# Mutating a minibinder against a DUF3168 domain-containing protein

The target was a DUF3168 domain-containing protein from Thermomonosporaceae.

Target sequence: MAWTEDLLTGLAEHLAAHNIASWYPTGAFPASPPHPPVALRSLPNTPDRAYSLDAYVEVDTEDAGLADVTVAVQLQSRGTRDPSDVDDVADAAWEVLHGARMLTLGSGPSAVHTSLIYRRSTARLGVDGHGRYERSCNYYVLASRPNVYRPD

Starting binder: MKEEDRIVIRLYRVLSRNFNKLIGEGLRGELSLAEFADRLEVHLMALPEIFELLEKVVENVKEEAREEQ

Structure prediction before any mutation:
């Protein structure tokens, strides 16, 4: 549970460090953040441009005794009512996520060590109730997740 | 062995296992050629950096082995 949150927080911080998104750990943010806000698990109501991150762990190993994991992370992007804007929002995140290699997310005891991040798939989700376009991108994160029973 | 070296080894192993799975899927015809090519390219991008890190791991382990004598 904490590890998954460390992964998502680390991704949000990574986007913020590259000036792609604005990350507010407490969830509350100003009305006009300098970059599209990124939230965990759901898009905020405002502003128009925004990201959300959610994850599900996919055990991608035939050996349950190993710490190896592949995690599917959904990056949901929303733009304005201009149908091309959401592509700009999604592509900005792609520039710093797709092909990232040997990337450590976060720091200290919360660090998540990854060997590769890549976009596996993307889909257009149409428009929301306010005419804003949304797009989903699935990123696969290859990582090490040790625990007491599989320390390696 | 130092923790940072163990991390590099684990990261190589997860990458390698995923790459072998992809190769198997491709050889069995379970992916379109376009999808197979895209995923191959992405995995190949990571190999030079991980091999450089593994070379450092080898040097560190050799030094540790000498110190145990």

All structures and outcomes here were predicted by computation rather than measured, and real binding may differ.

## The binder's helices and the target's Tyr118 and Arg120

The first candidate carried p.Ile7Thr in binder helix 1, where isoleucine rested against the target's His113. The mutation was predicted to be tolerated, and the starting design remained the baseline, the best design so far. Threonine still reached His113, suggesting that this contact did not need the larger hydrophobic side chain.

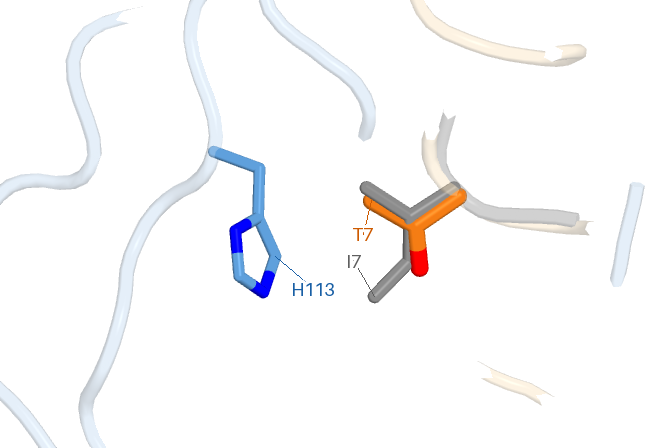
The p.Ile7Thr mutation, with the old side chain in gray, the new one in orange and target His113 in blue. These views use one predicted model apiece and draw its polar contacts as dashes; a bond that most other predictions lack is treated as absent in the text.

In helix 2, p.Leu47Phe replaced a leucine that had no consistent contact with the target. This candidate came out ahead in the prediction and became the baseline. Phe47 also stayed off the target, but binder Arg10 gained a hydrogen bond to the backbone of target Pro151, and binder Arg17 a salt bridge to target Asp60. The ring may have acted indirectly, by adjusting how the helices sat together.

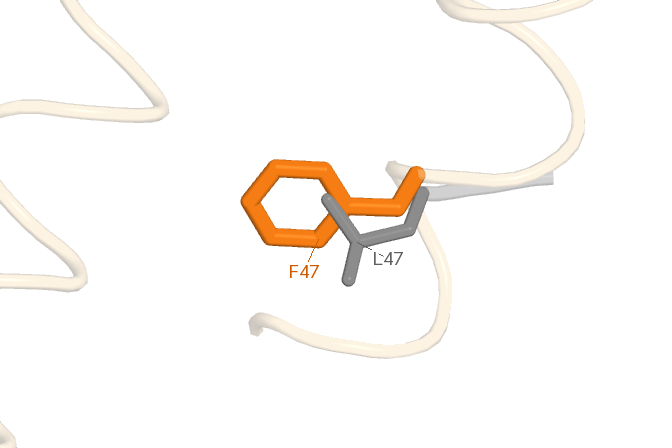
The p.Leu47Phe mutation, with no target residue near enough to draw.

The next candidate combined p.Ile7Thr, beside target His113, with p.Arg39Phe in helix 2, where arginine lay against the target's similarly charged Arg120. The pair was predicted to be advantageous, and both were carried forward. Thr7 kept the His113 contact, while Phe39 packed against target Tyr118 and Arg120. Since p.Ile7Thr alone had changed little, the likelier cause was the exchange of charge repulsion for aromatic packing.

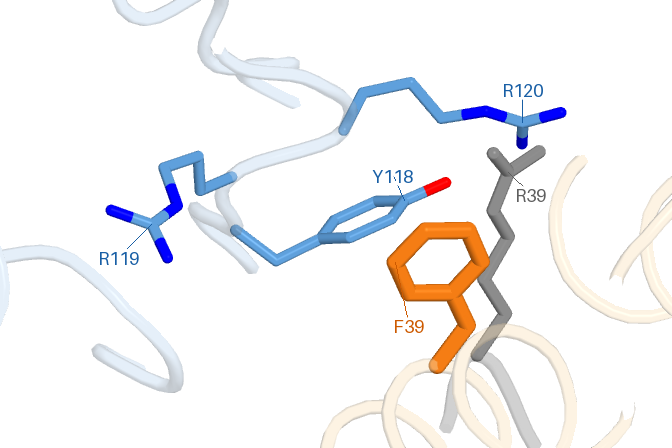
The p.Arg39Phe mutation beside target Tyr118, Arg119 and Arg120.

Then p.Phe39Tyr was paired with p.His43Phe. Phe39 had touched target Tyr118 and Arg120, and His43, a helical turn away, target Leu116 and Tyr118. The candidate came out level in the prediction, and neither mutation was kept. Both new rings preserved those contacts; Tyr39 added a hydrogen bond to the Arg120 backbone, and Phe43 reached target Leu142. Either these additions mattered little or opposing effects cancelled.

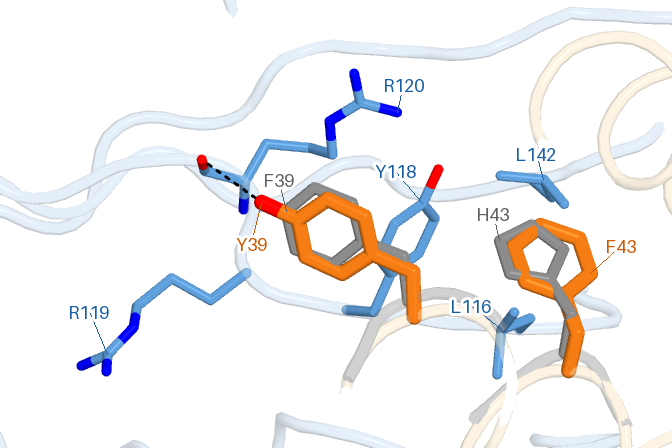
The p.Phe39Tyr and p.His43Phe mutations with target Leu116, Tyr118, Arg119, Arg120 and Leu142.

Another pair, p.Phe39Asp and p.Glu49Gln, replaced the same ring and a helix 2 glutamate that formed a salt bridge with target Arg101 and touched target Met102. The result was a predicted loss. Asp39 retained only Tyr118 and Gln49 only Met102. Reduced packing, the missing salt bridge or both could have been responsible.

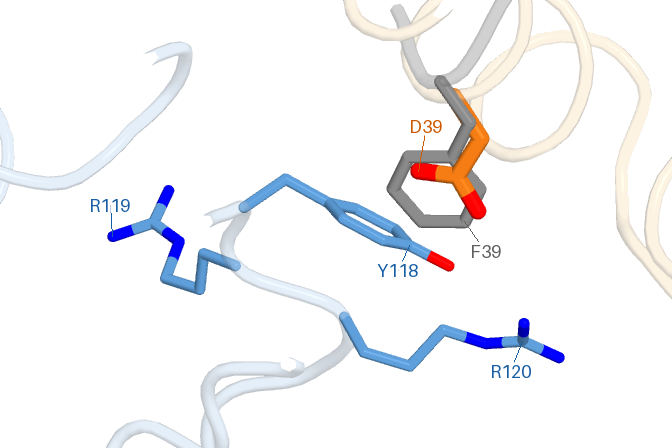
The p.Phe39Asp mutation near target Tyr118, Arg119 and Arg120.

## Helix 1 along the target's strands and C terminus

Near the start of helix 1, p.Arg6Lys altered an arginine that formed a salt bridge with the target's terminal Asp152. It was predicted to be tolerated, leaving the baseline unchanged. Lysine found no lasting partner on the target, so that bridge appeared dispensable.

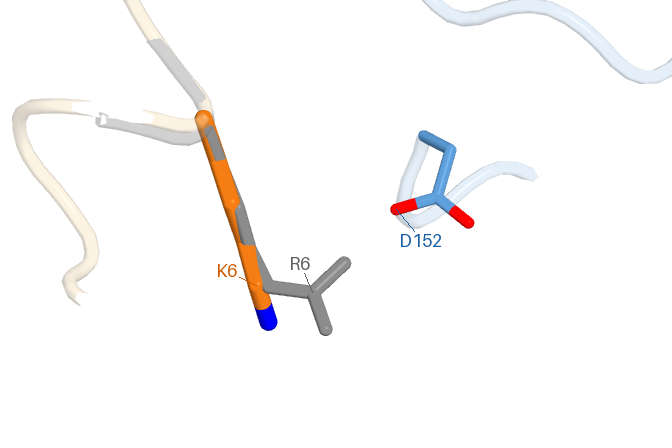
The p.Arg6Lys mutation and target Asp152.

Farther along, p.Asn18Ser shortened a residue that hydrogen-bonded to target Tyr118 and lay against target Leu142. A predicted gain followed, and Ser18 joined the baseline. Serine kept the Leu142 contact without the hydrogen bond, while binder Arg10 and Arg17 gained packing against target Ala67 and Thr61, respectively. The smaller side chain may have let the helix settle more closely.

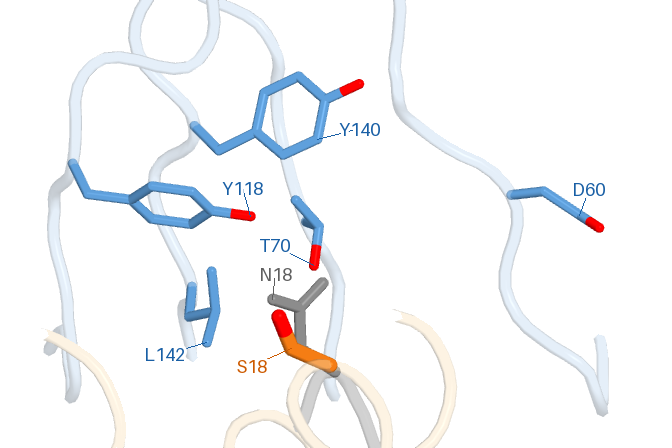
The p.Asn18Ser mutation among target Asp60, Thr70, Tyr118, Tyr140 and Leu142.

The mutation p.Leu11Ile reshaped a helix 1 side chain nestled among target Met102, His113, Thr114, Ser115, Ala143 and Ser144. It came out behind in the prediction. Isoleucine held on to residues 113 to 115, including a backbone hydrogen bond to Ser115, but lost Met102, Ala143 and Ser144. Although just as large as leucine, it branches nearer the backbone and probably filled this site less well.

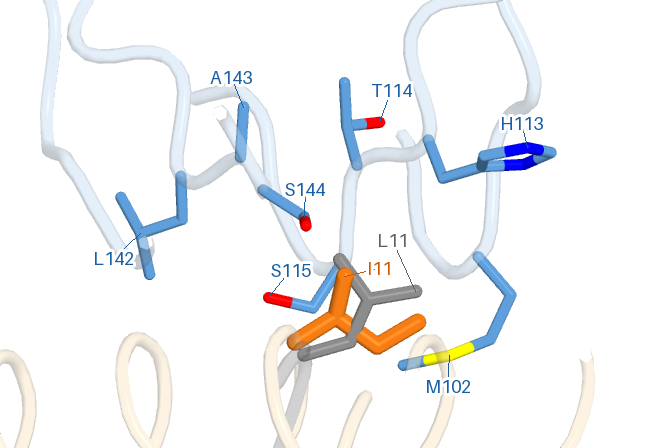
The p.Leu11Ile mutation amid target Met102, His113 to Ser115 and Leu142 to Ser144.

## Target His113, Arg120 and the patch around Arg101

One candidate changed both helices, with p.Thr7Ser at the contact with target His113 and p.Phe39Glu at the contact with target Tyr118 and Arg120. It was predicted to be severely damaging. Ser7 only grazed His113, whereas Glu39 kept both neighbors and formed a salt bridge with Arg120. Charge pairing apparently could not make up for losing the ring, the threonine methyl group or both.

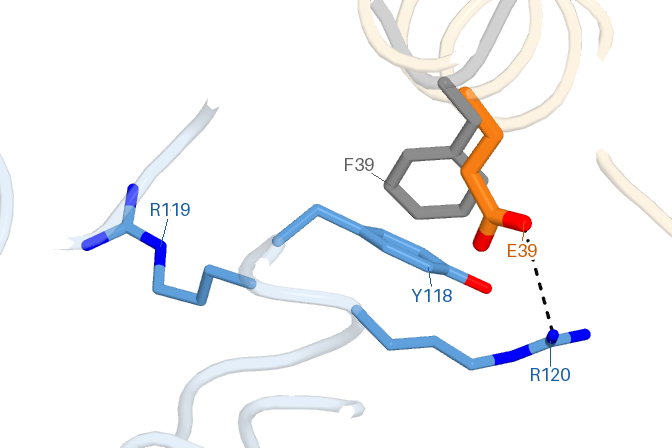
The p.Phe39Glu mutation facing target Tyr118, Arg119 and Arg120.

In helix 2, p.Met45Ala trimmed a methionine that only brushed target Arg101. The prediction was essentially unchanged, and methionine stayed. Ala45 made a backbone hydrogen bond to Arg101, and the long side chain seemed to have contributed little.

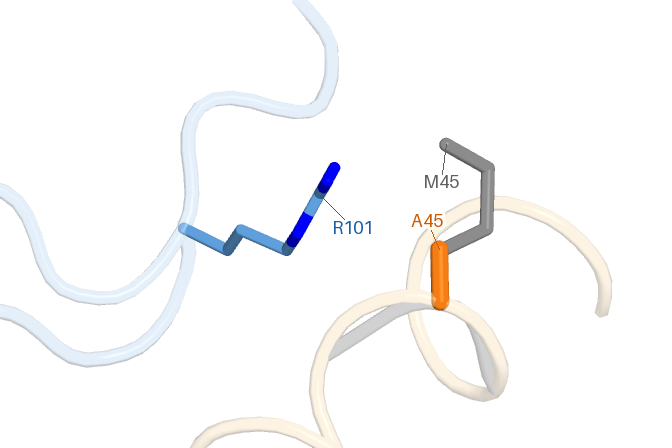
The p.Met45Ala mutation next to target Arg101.

With p.Val42Trp, a large ring replaced a helix 2 valine that contacted target His98, Gly99, Leu116 and Tyr118. This was predicted to be tolerated but was not adopted. Tryptophan packed against His98 and Gly99 and hydrogen-bonded to His98, while giving up Leu116 and Tyr118. The exchanged interactions may have been of similar worth.

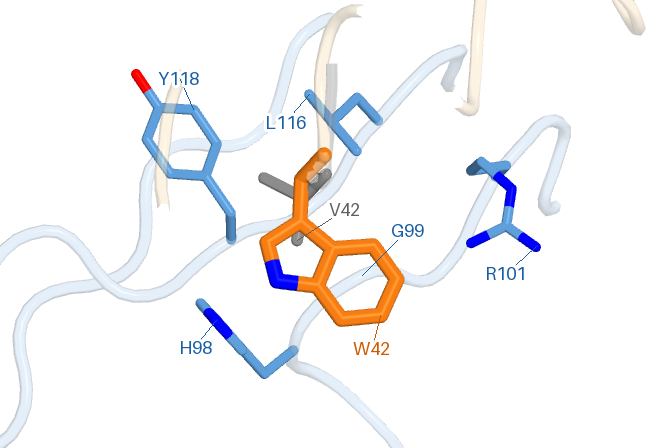
The p.Val42Trp mutation with target His98, Gly99, Arg101, Leu116 and Tyr118.

## The target's C-terminal loop and Tyr118 strand

In helix 1, p.Arg10Trp replaced a well-connected arginine. It lay against target Ala67, Ser144 and Pro146, hydrogen-bonded to Ser144 and the Pro151 backbone, and formed a salt bridge with Asp152. The candidate came out level in the prediction, so the baseline stood. Tryptophan instead covered target Leu66, Ala67, Asp68 and Asp152 and hydrogen-bonded to the Asp152 backbone. The original polar network was apparently replaceable.

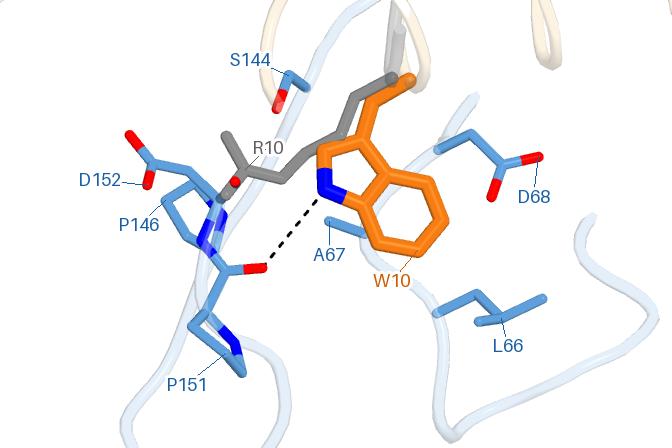
The p.Arg10Trp mutation with target Leu66 to Asp68, Ser144, Pro146, Pro151 and Asp152.

Next, p.Phe39Leu and p.Glu49Gln together replaced the ring lying on target Tyr118 and Arg120 and the acid paired with target Arg101. The combination was predicted to be damaging. Leu39 touched the same residues as phenylalanine, and Gln49 kept target Met102 but lost the salt bridge. Leucine may have been a poor substitute for a flat ring, but its effect could not be separated from that of the lost charge.

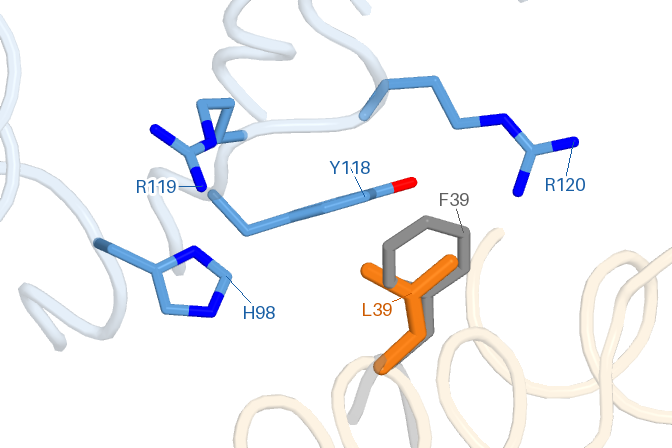
The p.Phe39Leu mutation near target His98, Tyr118, Arg119 and Arg120.

The mutation p.His43Tyr enlarged the helix 2 ring resting on target Leu116 and Tyr118. It came out behind in the prediction. Yet tyrosine kept both contacts, reached target Leu142 and hydrogen-bonded to Tyr118, so its own contacts did not explain the result. Phenylalanine had been tolerated here alongside p.Phe39Tyr, hinting that the extra hydroxyl was hard to accommodate.

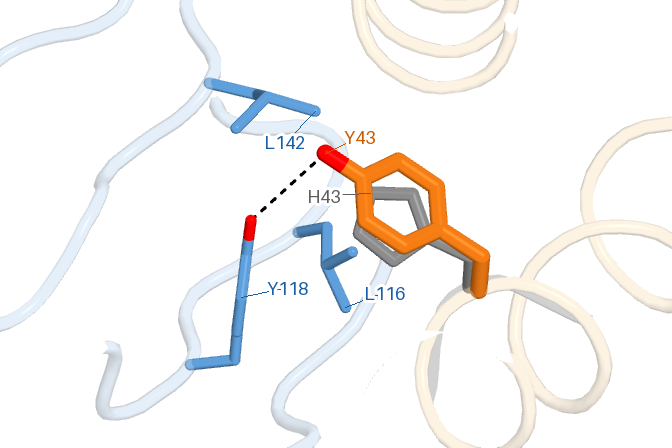
The p.His43Tyr mutation against target Leu116, Tyr118 and Leu142.

Back in helix 1, p.Arg10Met removed the charge from the residue touching target Ala67, Ser144, Pro146, Pro151 and Asp152. Neither gain nor loss was predicted, and arginine was retained. Methionine touched only target Leu66 and Ala67, while binder Thr7 picked up a hydrogen bond to Asp152. As with tryptophan, nonpolar packing seemed an adequate alternative.

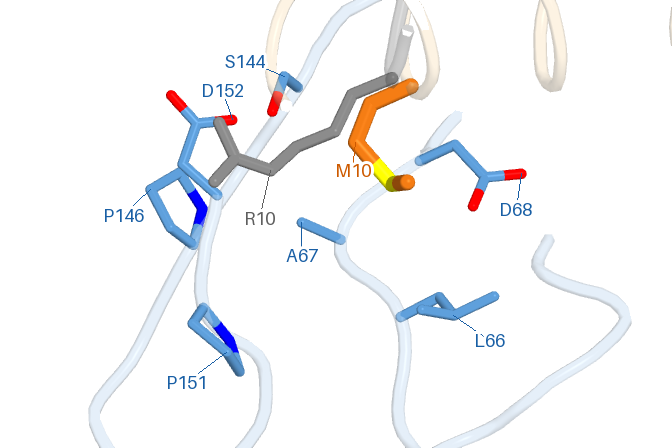
The p.Arg10Met mutation with target Leu66 to Asp68, Ser144, Pro146, Pro151 and Asp152.

## Charges on the target: Arg101, Arg120 and Asp68

In helix 2, p.Ala46Arg lengthened a small residue tucked against target Arg101. The predicted loss was large. Arg46 made only glancing contact with target Gly99 and Arg101, and on the other helix Arg10 and Leu11 lost interactions with target Ser144. A bulky positive side chain probably fitted poorly beside Arg101 and disturbed the binder's overall placement.

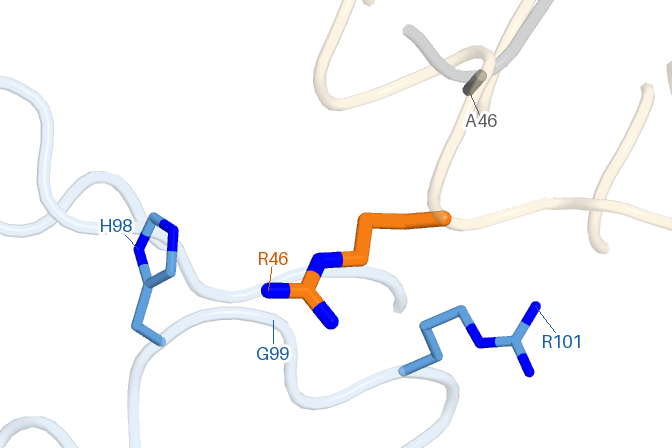
The p.Ala46Arg mutation, with the old binder overlaid on the new pose, near target His98, Gly99 and Arg101.

The mutation p.Phe39Arg restored the starting residue in place of the ring on target Tyr118 and Arg120. This candidate came out far behind in the prediction. Arginine touched both residues and even hydrogen-bonded to the Arg120 backbone, but again brought like charges together. As a lone mutation, it isolated the value of phenylalanine over arginine, probably a mixture of aromatic packing and avoided repulsion.

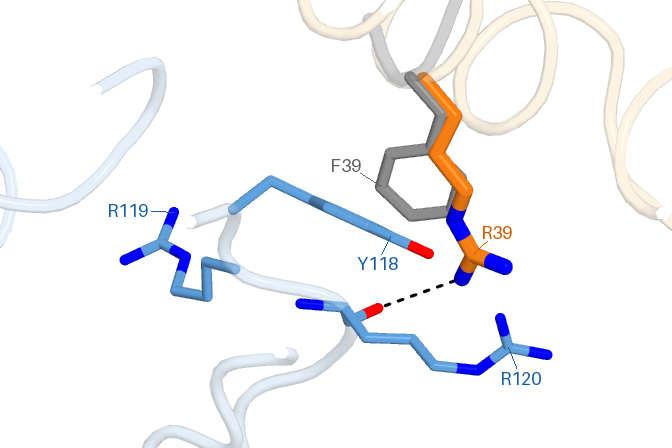
The p.Phe39Arg mutation beside target Tyr118, Arg119 and Arg120.

Toward the end of helix 1, p.Glu25Tyr replaced a glutamate that formed a salt bridge with target Arg120. It was predicted to be damaging. Tyrosine made no persistent target contact, which suggested that the lost charge pair had been useful.

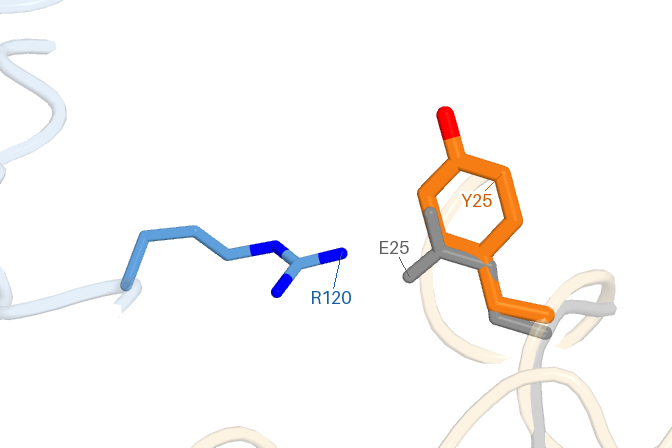
The p.Glu25Tyr mutation and target Arg120.

Also in helix 1, p.Arg13Phe replaced an arginine that lay against target Asp68, formed a salt bridge with it and hydrogen-bonded to the backbone of target Asp152. The outcome was a predicted loss. Phenylalanine touched only target Leu66, and this packing apparently could not replace the polar link between separate stretches of the target.

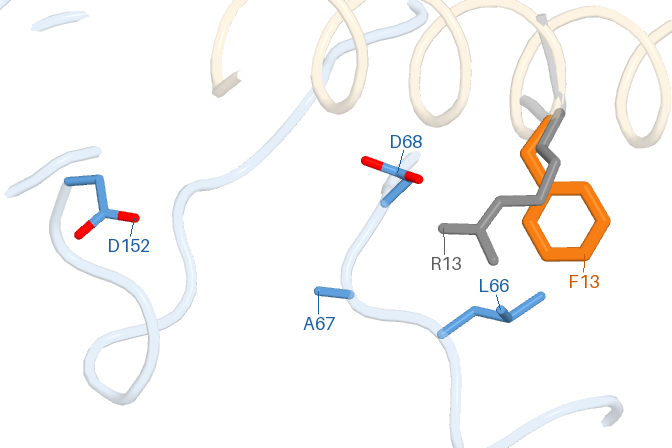
The p.Arg13Phe mutation near target Leu66, Ala67, Asp68 and Asp152.

## The interface as a whole

The best design carried p.Ile7Thr, p.Asn18Ser, p.Arg39Phe and p.Leu47Phe. It came out far ahead of the starting binder in the prediction, with a confidently modelled interface.

Final binder: MKEEDRTVIRLYRVLSRSFNKLIGEGLRGELSLAEFADFLEVHLMAFPEIFELLEKVVENVKEEAREEQ

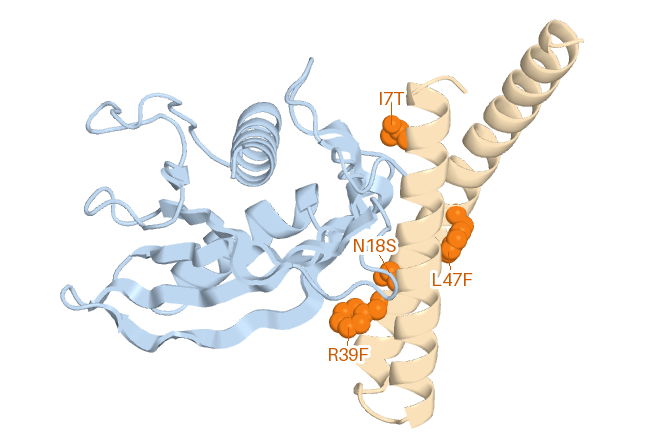
The final complex, with the target in pale blue, the binder in pale orange and the mutated side chains as orange spheres.

On binder helix 1, the predictions favored leucine at position 11, fitted between the target's strands, and a small serine at 18. They also favored Arg13 opposite target Asp68 and Glu25 opposite target Arg120. Binder Val14 and Leu15 added hydrophobic packing around target Leu142, although neither was varied.

On helix 2, they favored an aromatic ring at 39 against target Tyr118 and Arg120, histidine over tyrosine at 43, a small alanine at 46, and phenylalanine at 47 despite its lack of direct contact. Binder Ile50 and Leu53, both untested, covered target Met102. The bridge from Glu49 to target Arg101 seemed worth keeping, though it was never removed alone. Binder positions 6, 10, 42 and 45 accepted the substitutions tried.

The predictions argued most strongly against arginine at binder positions 39 or 46, next to the target's own arginines, and against combining Ser7 with Glu39. They also disfavored isoleucine at 11 and trading the salt bridges at 13 or 25 for aromatic rings.